Side-chain changes in a nanobody against a phage tail assembly chaperone

Target, a phage tail assembly chaperone: MSTVFKLQPDPNFKADVIIPRPGDSGGVLTFTFKHRPVKALAEFEKMTDKTASDFLVTIVSDWSLAEPCTRENLETLIDNYPGAMQAIMAVYYQELTGNREKN

Starting nanobody: QVQLQESGGGLVQPGGSLRLSCAASGSISSNDFVGWYRQAPGKQREPVAISFTATRLSYAEPVKGRFTISRDNAQNKVYLQMNSLKPEDTAVYYCWLFDFSEFRHSWGQGTQVTVSS

Computed backbone of the complex, before any changes:
Amino acid sequence: MSTVFKLQPDPNFKADVIIPRPGDSGGVLTFTFKHRPVKALAEFEKMTDKTASDFLVTIVSDWSLAEPCTRENLETLIDNYPGAMQAIMAVYYQELTGNREKN
Amino acid sequence: QVQLQESGGGLVQPGGSLRLSCAASGSISSNDFVGWYRQAPGKQREPVAISFTATRLSYAEPVKGRFTISRDNAQNKVYLQMNSLKPEDTAVYYCWLFDFSEFRHSWGQGTQVTVSS
Repeated sequence: MSTVFKLQPDPNFKADVIIPRPGDSGGVLTFTFKHRPVKALAEFEKMTDKTASDFLVTIVSDWSLAEPCTRENLETLIDNYPGAMQAIMAVYYQELTGNREKN
Repeated sequence: QVQLQESGGGLVQPGGSLRLSCAASGSISSNDFVGWYRQAPGKQREPVAISFTATRLSYAEPVKGRFTISRDNAQNKVYLQMNSLKPEDTAVYYCWLFDFSEFRHSWGQGTQVTVSS
């Protein structure tokens, strides 16, 4: 079992996010995130004038919904589900730090 | 914008413990991220411990098992319990909050932690 070395490794990873829903326990949505934690963390820490959707398009490339993962549809998600932005960022930021809690 | 004020820093011997506190000037939502960063001389500020929710926590590898973050949203406070301190933990420790309603960071002024014999 060997890992194929690539000069340009896949810049993405997938992770599940539980999106809170009003009056519901939430739904699972799988995101494809960009795998550039140093740059994304630095941008997040310095952010002063970005909206949530401005940030989302920099970190998300795809999702498991049937609709295409566009800026407009990401905005619709976070507008319709107020807890979505927090849930998405919690998963992404925890994955970026490499400091996940072990079971 | 929430203002943050750290306390509890100081000089401690290796192997010792300190408890940092961070008081917020306004309400901390249960959805806000809170945490602690540190900056050692000549280094960039780095995350130490972050609470994404009450149960979803992240720790930097060098501090896992030694540091514990907690939050008291009712009192608008964030804590960092630091045990088994090492000279490498010497840094200015900053309280941090991300406010999702304003989509904005808040940083404290920092508290010095010095670990030396």

The site was largely helical. Target residues M85, Q86, M89, A90, Y93 and Q94 formed a mostly hydrophobic surface beneath nanobody F33 in CDR1, F52 in CDR2 and F100 in CDR3. Nanobody F103 reached toward target A52 and F55, while nanobody W96, F98 and H105 gathered around target F44.

All structures and binding outcomes here came from computation, and none was measured. Numbering runs sequentially along each chain, without an antibody scheme. Each mutant was made from and compared with the reference, the best design up to that point.

1. Changing F to L at position 98 and H to K at position 105, both in CDR3, was expected to help. K105 kept the histidine's hydrogen bond to the backbone of target F44 and added a salt bridge with E45. The smaller L98 gave up packing on target F44 and M47 and only grazed M89 and Y93, while framework Q44 and P47 gained contact with target K39 and T97. The charge pair may have contributed, though neither change was tested alone. This mutant became the reference.

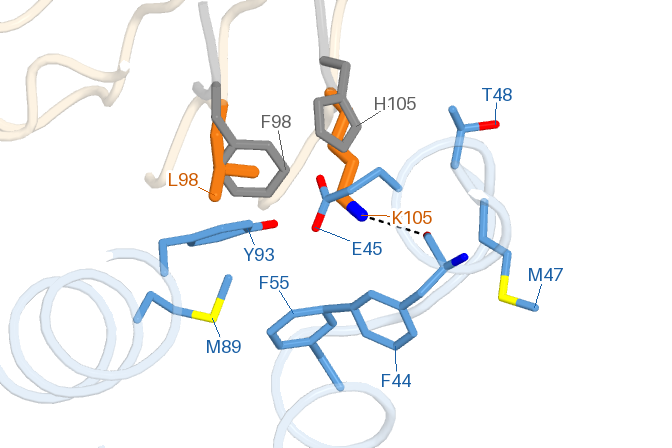
H to K at position 105 and F to L at position 98 near target F44, E45 and M89, with old side chains gray, new ones orange and target residues blue. These views use one predicted model apiece and draw its polar contacts as dashes; the text counts only contacts that most of the models share.

2. F to W at position 33 with R to F at position 56 was expected to hurt badly. F33 had rested on target Q86, M89, A90 and Y93, and R56 in CDR2 had hydrogen-bonded to target Q94. The mutant could not be placed reliably. Tryptophan may have been too bulky, and a phenylalanine side chain cannot supply that hydrogen bond.

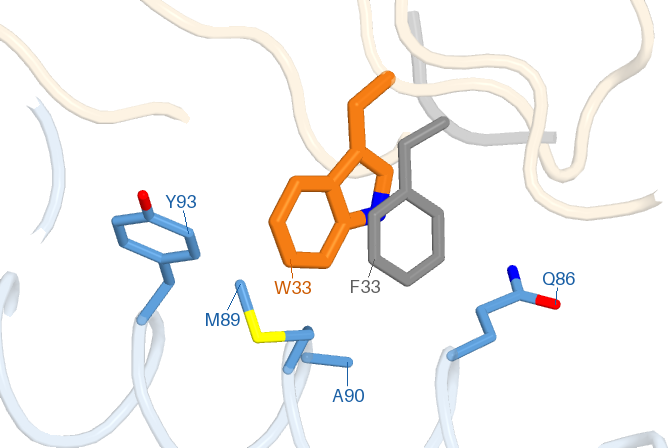
F to W at position 33 beside target Q86, M89, A90 and Y93.

3. Together, T to G at position 55 and K to F at position 105 were expected to help. Position 55 in CDR2 made no lasting target contact in either form. F105 exchanged the lysine's salt bridge and hydrogen bond for packing against target E45 and F55, suggesting that an aromatic ring could serve this spot at least as well as a charge. Both changes were carried forward.

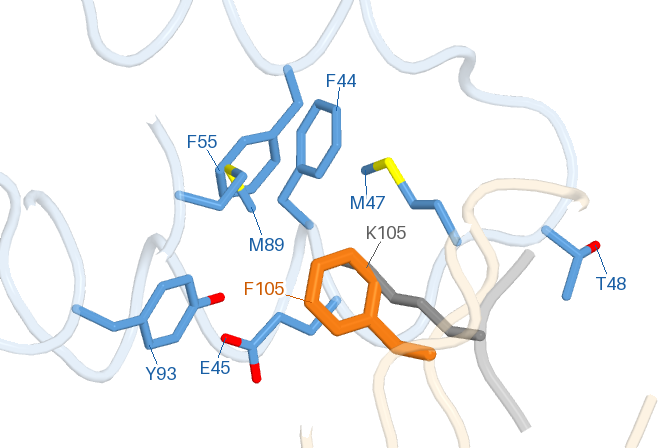
K to F at position 105 near target F44, E45 and F55.

4. The mutant with Y to L at position 59 and F to I at position 103 was expected to hurt binding greatly. Position 59 in CDR2 stayed at the fringe, near target T97. F103 had nestled among target T51, A52, F55, M85 and M89, whereas isoleucine reached only A52 and M85. The shorter, branched side chain probably left this hydrophobic patch poorly covered, even though nanobody L98 gained packing on target M89.

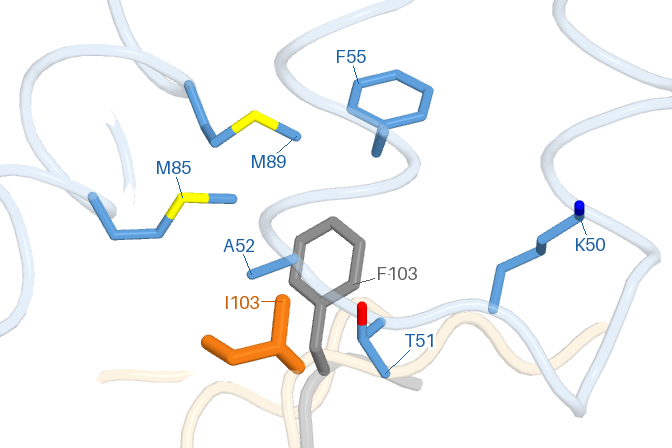
F to I at position 103 among target T51, A52, F55, M85 and M89.

5. L to W at position 98 and F to D at position 100 were expected to hurt severely. L98 had only brushed target M89, while F100 had covered target M85, Q86 and M89. No dependable binding arrangement emerged. Burying a carboxylate against methionines is usually costly, and the large tryptophan may also have crowded CDR3.

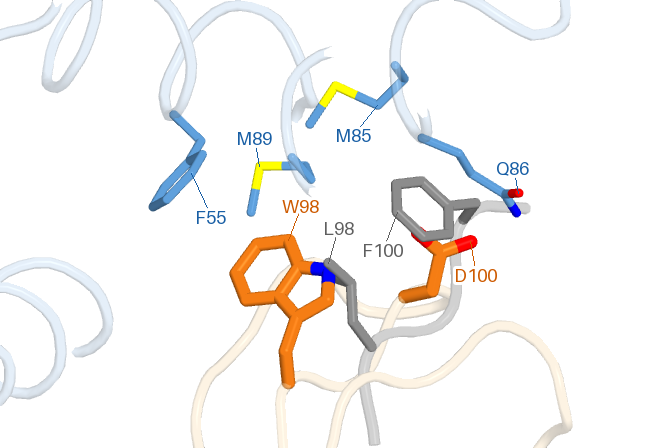
F to D at position 100 and L to W at position 98 near target F55, M85, Q86 and M89.

6. Pairing R to P at position 56 with F to P at position 100 was expected to hurt a great deal. The changes removed the side chain bonded to target Q94 and the ring lying on M85, Q86 and M89, and the mutant's placement was uncertain. Proline also restricts the backbone, so either loop may have been distorted.

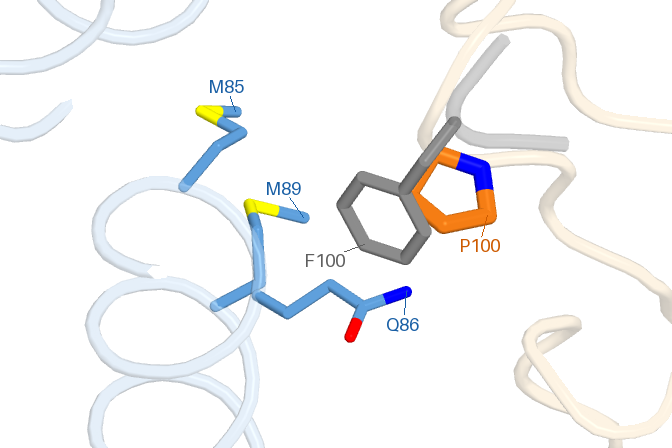
F to P at position 100 beside target M85, Q86 and M89.

7. L to V at position 57, combined with F to I at position 105, was expected to hurt. Neither side chain at position 57 in CDR2 held a steady contact. I105 still lay against target E45 but no longer packed on F55, so the loss of contact between the aromatic rings was a plausible cause.

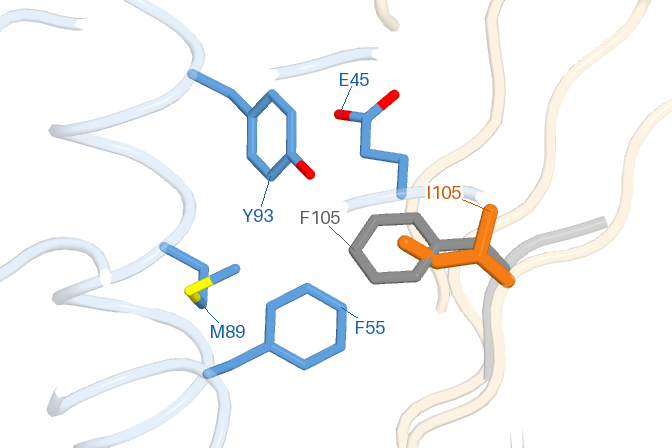
F to I at position 105 near target E45, F55, M89 and Y93.

8. Within CDR3, F to L at position 100 and F to I at position 103 were expected to hurt sharply. The rings had shared target M85 and M89, with F103 extending to target T51, A52 and F55. With no trustworthy model of the new complex, one could only infer that the smaller side chains filled this surface poorly. The change at position 103 was shared with mutant 4.

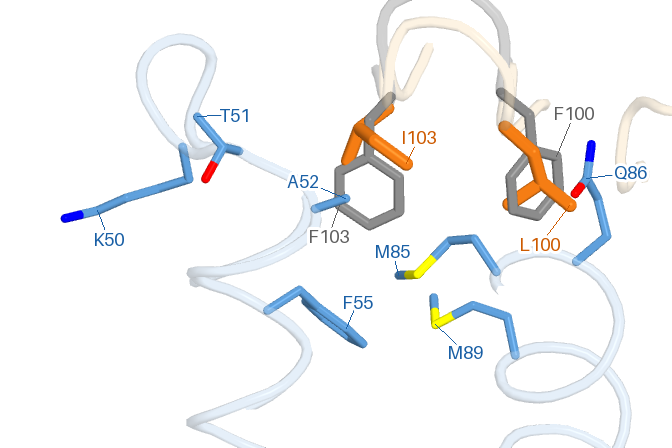
F to I at position 103 and F to L at position 100, overlaid on the reference pose near target A52, F55, M85 and M89.

9. F to I at position 52 and F to L at position 100 were expected to make little difference. I52 kept target A90 and Q94 but lost Y93, and L100 kept target Q86 and M89 but lost M85. New packing of nanobody F33 on target Y93, and nanobody Y37 on target V38, may have compensated. Leucine was thus tolerable at position 100 in this pairing, which pointed toward position 103 as the trouble in mutant 8. The reference stayed unchanged.

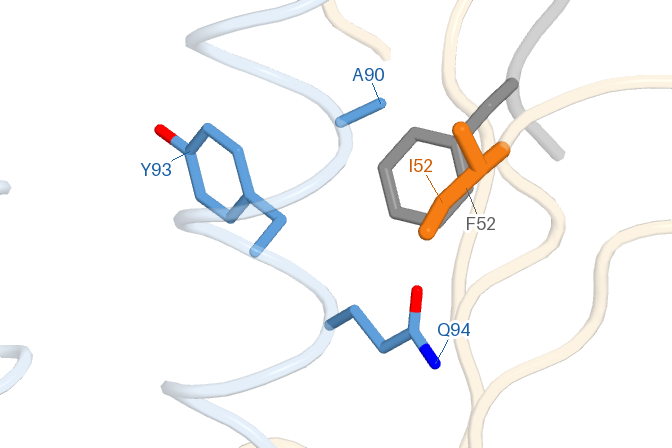
F to I at position 52 beside target A90, Y93 and Q94.

10. Changing L to K at position 98 and E to D at position 102 was expected to hurt considerably. L98 had lightly touched target M89, and E102 in CDR3 had no stable partner on the target. Such sparse contacts did not explain the result, and the mutant had no clear binding position. A charge at position 98 may have been unwelcome beside the hydrophobic interface.

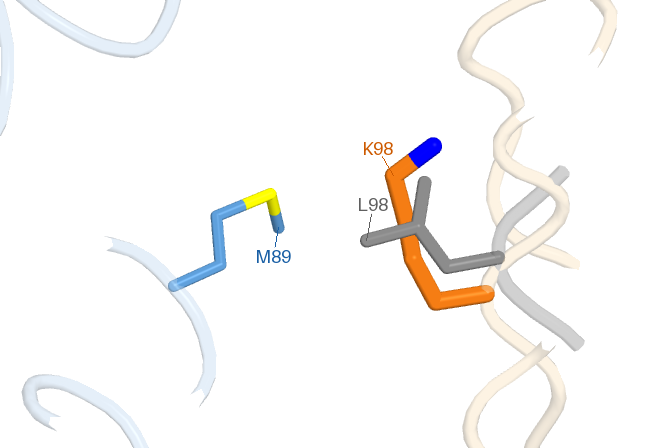
L to K at position 98 near target M89.

11. Y to L at position 59 with L to M at position 98 was expected neither to help nor to hurt. L59 made a backbone hydrogen bond to target N99, and nanobody M98 and F105 both gained packing on target M89. Added contacts therefore did not guarantee a better design, and neither change was kept. The tolerance of L59 here further implicated position 103 in mutant 4.

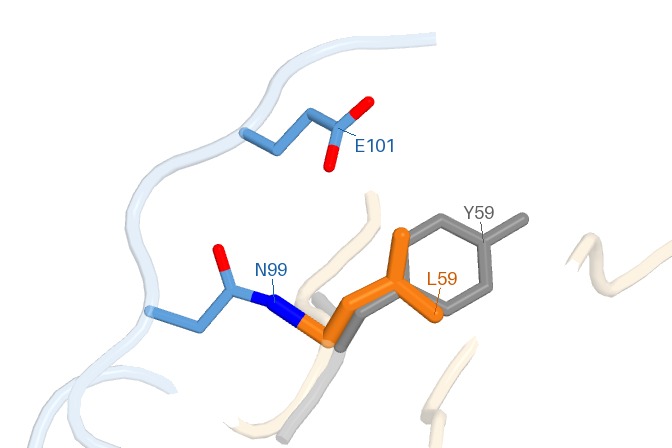
Y to L at position 59 near target N99 and E101.

12. S to A at position 29 and D to R at position 99 were expected to help. These positions, in CDR1 and CDR3, made no persistent target contact before or after, so contacts offered no explanation. An effect on loop shape or overall charge was possible. The mutant, with both changes, became the reference.

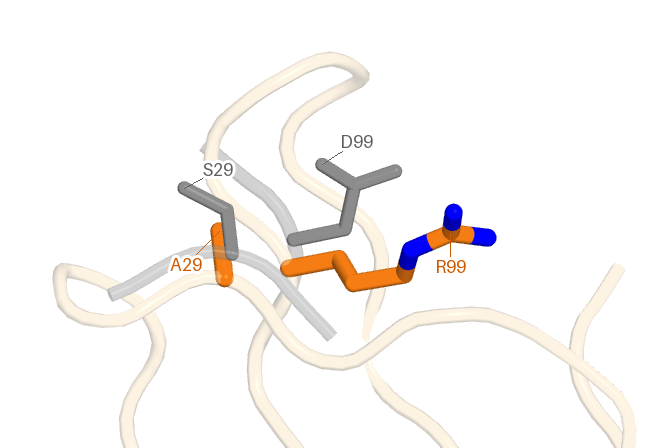
S to A at position 29 and D to R at position 99, with no target residue close enough to be drawn.

13. The combination of R to V at position 56 and W to K at position 96 was expected to hurt badly. In the reference, R56 hydrogen-bonded to target Q94, and W96 at the base of CDR3 leaned on target Y93. The mutant's binding geometry was unresolved. Valine lacks a polar group and lysine replaces a broad ring with a charge, so either could have been responsible.

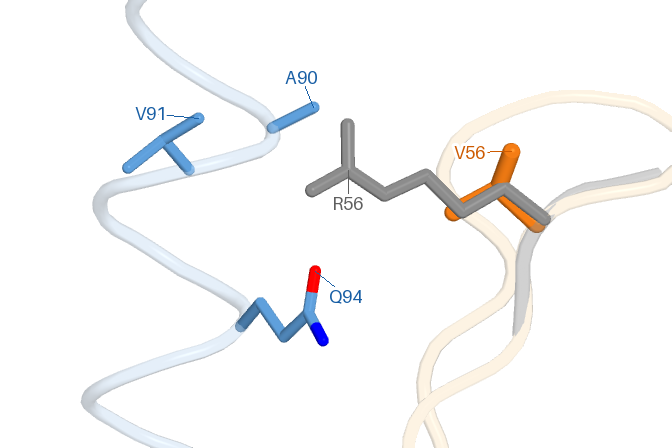
R to V at position 56, overlaid on the reference pose near target A90, V91 and Q94.

14. F to L at position 33, together with S to T at position 58, was expected to hurt greatly. F33 had covered target Q86, M89 and A90, and S58 in CDR2 had fitted against target Q94 and T97. Although both changes were chemically mild, no reliable complex resulted. Leucine may have lacked the ring's reach, or threonine's extra methyl group may have crowded the helix.

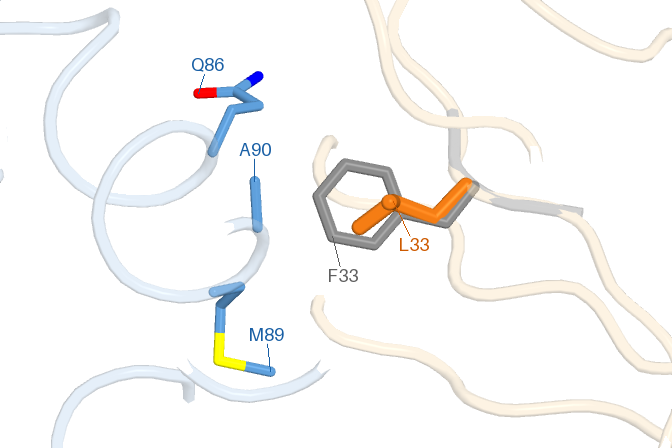
F to L at position 33, overlaid on the reference pose beside target Q86, M89 and A90.

15. Introducing N to D at position 31 and S to R at position 58 was expected to hurt. In CDR1, D31 turned a glancing contact with target Q86 into a hydrogen bond, while R58 packed on target Q94 and T97 as serine had. These contacts did not account for the decline, though drawing charged groups partly out of water might have cost more than the bond returned.

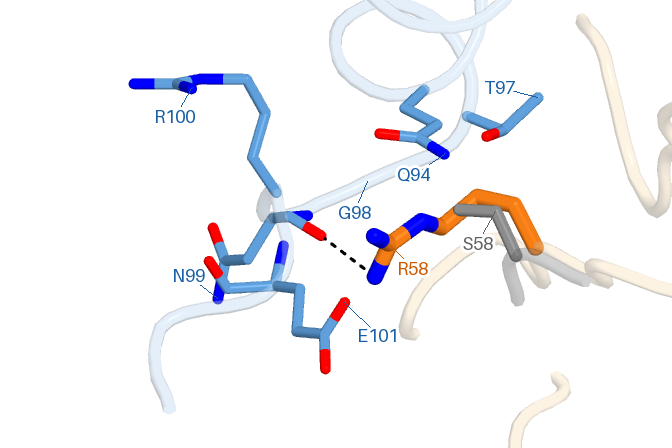
S to R at position 58 near target Q94, T97, G98 and N99.

16. R to Q at position 56 and F to I at position 105 were expected to hurt severely. The shorter glutamine lost the hydrogen bond and only skimmed target Q94, and I105 again lost target F55. The setback exceeded that of mutant 7, which also carried I105. This suggested a role for arginine's reach, although the mutants differed elsewhere too.

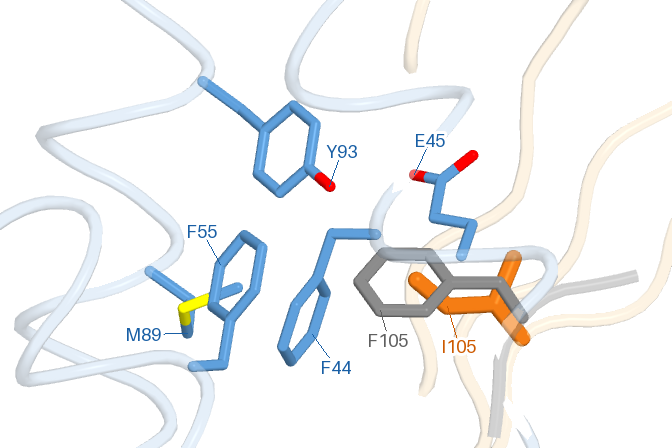
F to I at position 105 near target F44, E45 and F55.

17. In CDR1, N to I at position 31 and F to I at position 33 were expected to hurt a great deal. N31 had scarcely met target Q86, whereas F33 had lain across target Q86, M89 and A90. The mutant could not be positioned with any certainty. As in mutant 14, an aliphatic side chain may have been a poor substitute for the flat ring.

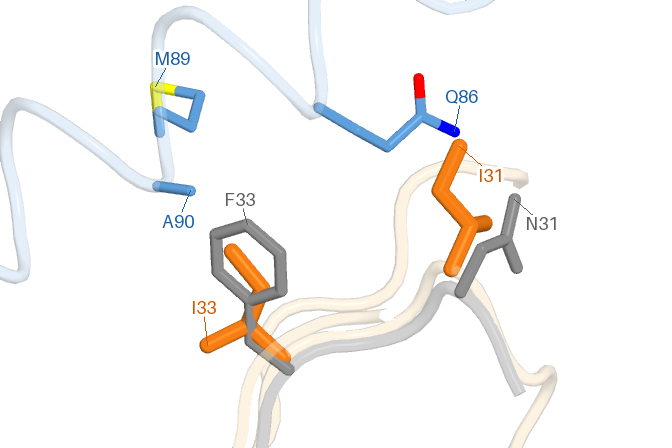
F to I at position 33 and N to I at position 31, overlaid on the reference pose near target Q86, M89 and A90.

18. S to R at position 58 with F to N at position 100 was expected to hurt heavily. S58 had sat against target Q94 and T97, and F100 against target M85, Q86 and M89; the new contacts could not be established. R58 had accompanied a smaller setback in mutant 15, so placing polar asparagine by the methionines probably added to the damage.

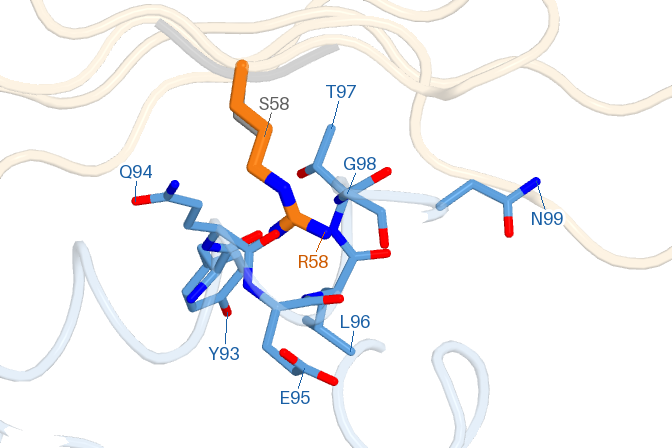
S to R at position 58, overlaid on the reference pose near target Q94, T97 and N99.

The best design overall was mutant 12: QVQLQESGGGLVQPGGSLRLSCAASGSIASNDFVGWYRQAPGKQREPVAISFTAGRLSYAEPVKGRFTISRDNAQNKVYLQMNSLKPEDTAVYYCWLLRFSEFRFSWGQGTQVTVSS

It carried S to A at position 29, T to G at position 55, F to L at position 98, D to R at position 99 and H to F at position 105. Together these were expected to help greatly relative to the start, although the predicted interface was only moderately certain.

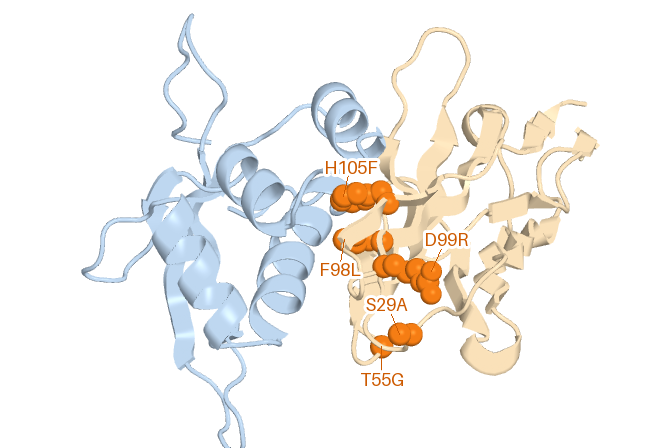
The final complex, with the target pale blue, the nanobody pale orange and side chains that differ from the start as orange spheres.

The predictions favored hydrophobic, mostly aromatic side chains against this target's helices: nanobody F33 on target Q86, M89 and A90, nanobody F103 among target T51, A52, F55, M85 and M89, and nanobody F105 against target E45 and F55. Nanobody positions 52 and 100 also carried the interface but accepted isoleucine and leucine together, and position 98 suited leucine or methionine. Around this core, the favored design kept R56 for its hydrogen bond to target Q94, a small S58 beside target Q94 and T97, and W96 on target Y93.

The predictions argued against shrinking the rings at nanobody positions 33, 103 and 105, enlarging positions 33 or 58, and replacing R56. They also disfavored polar residues or proline at position 100, lysine at 96 or 98, and tryptophan at 98. Because every mutant carried paired changes, these preferences remained inferences, best supported where different pairings agreed.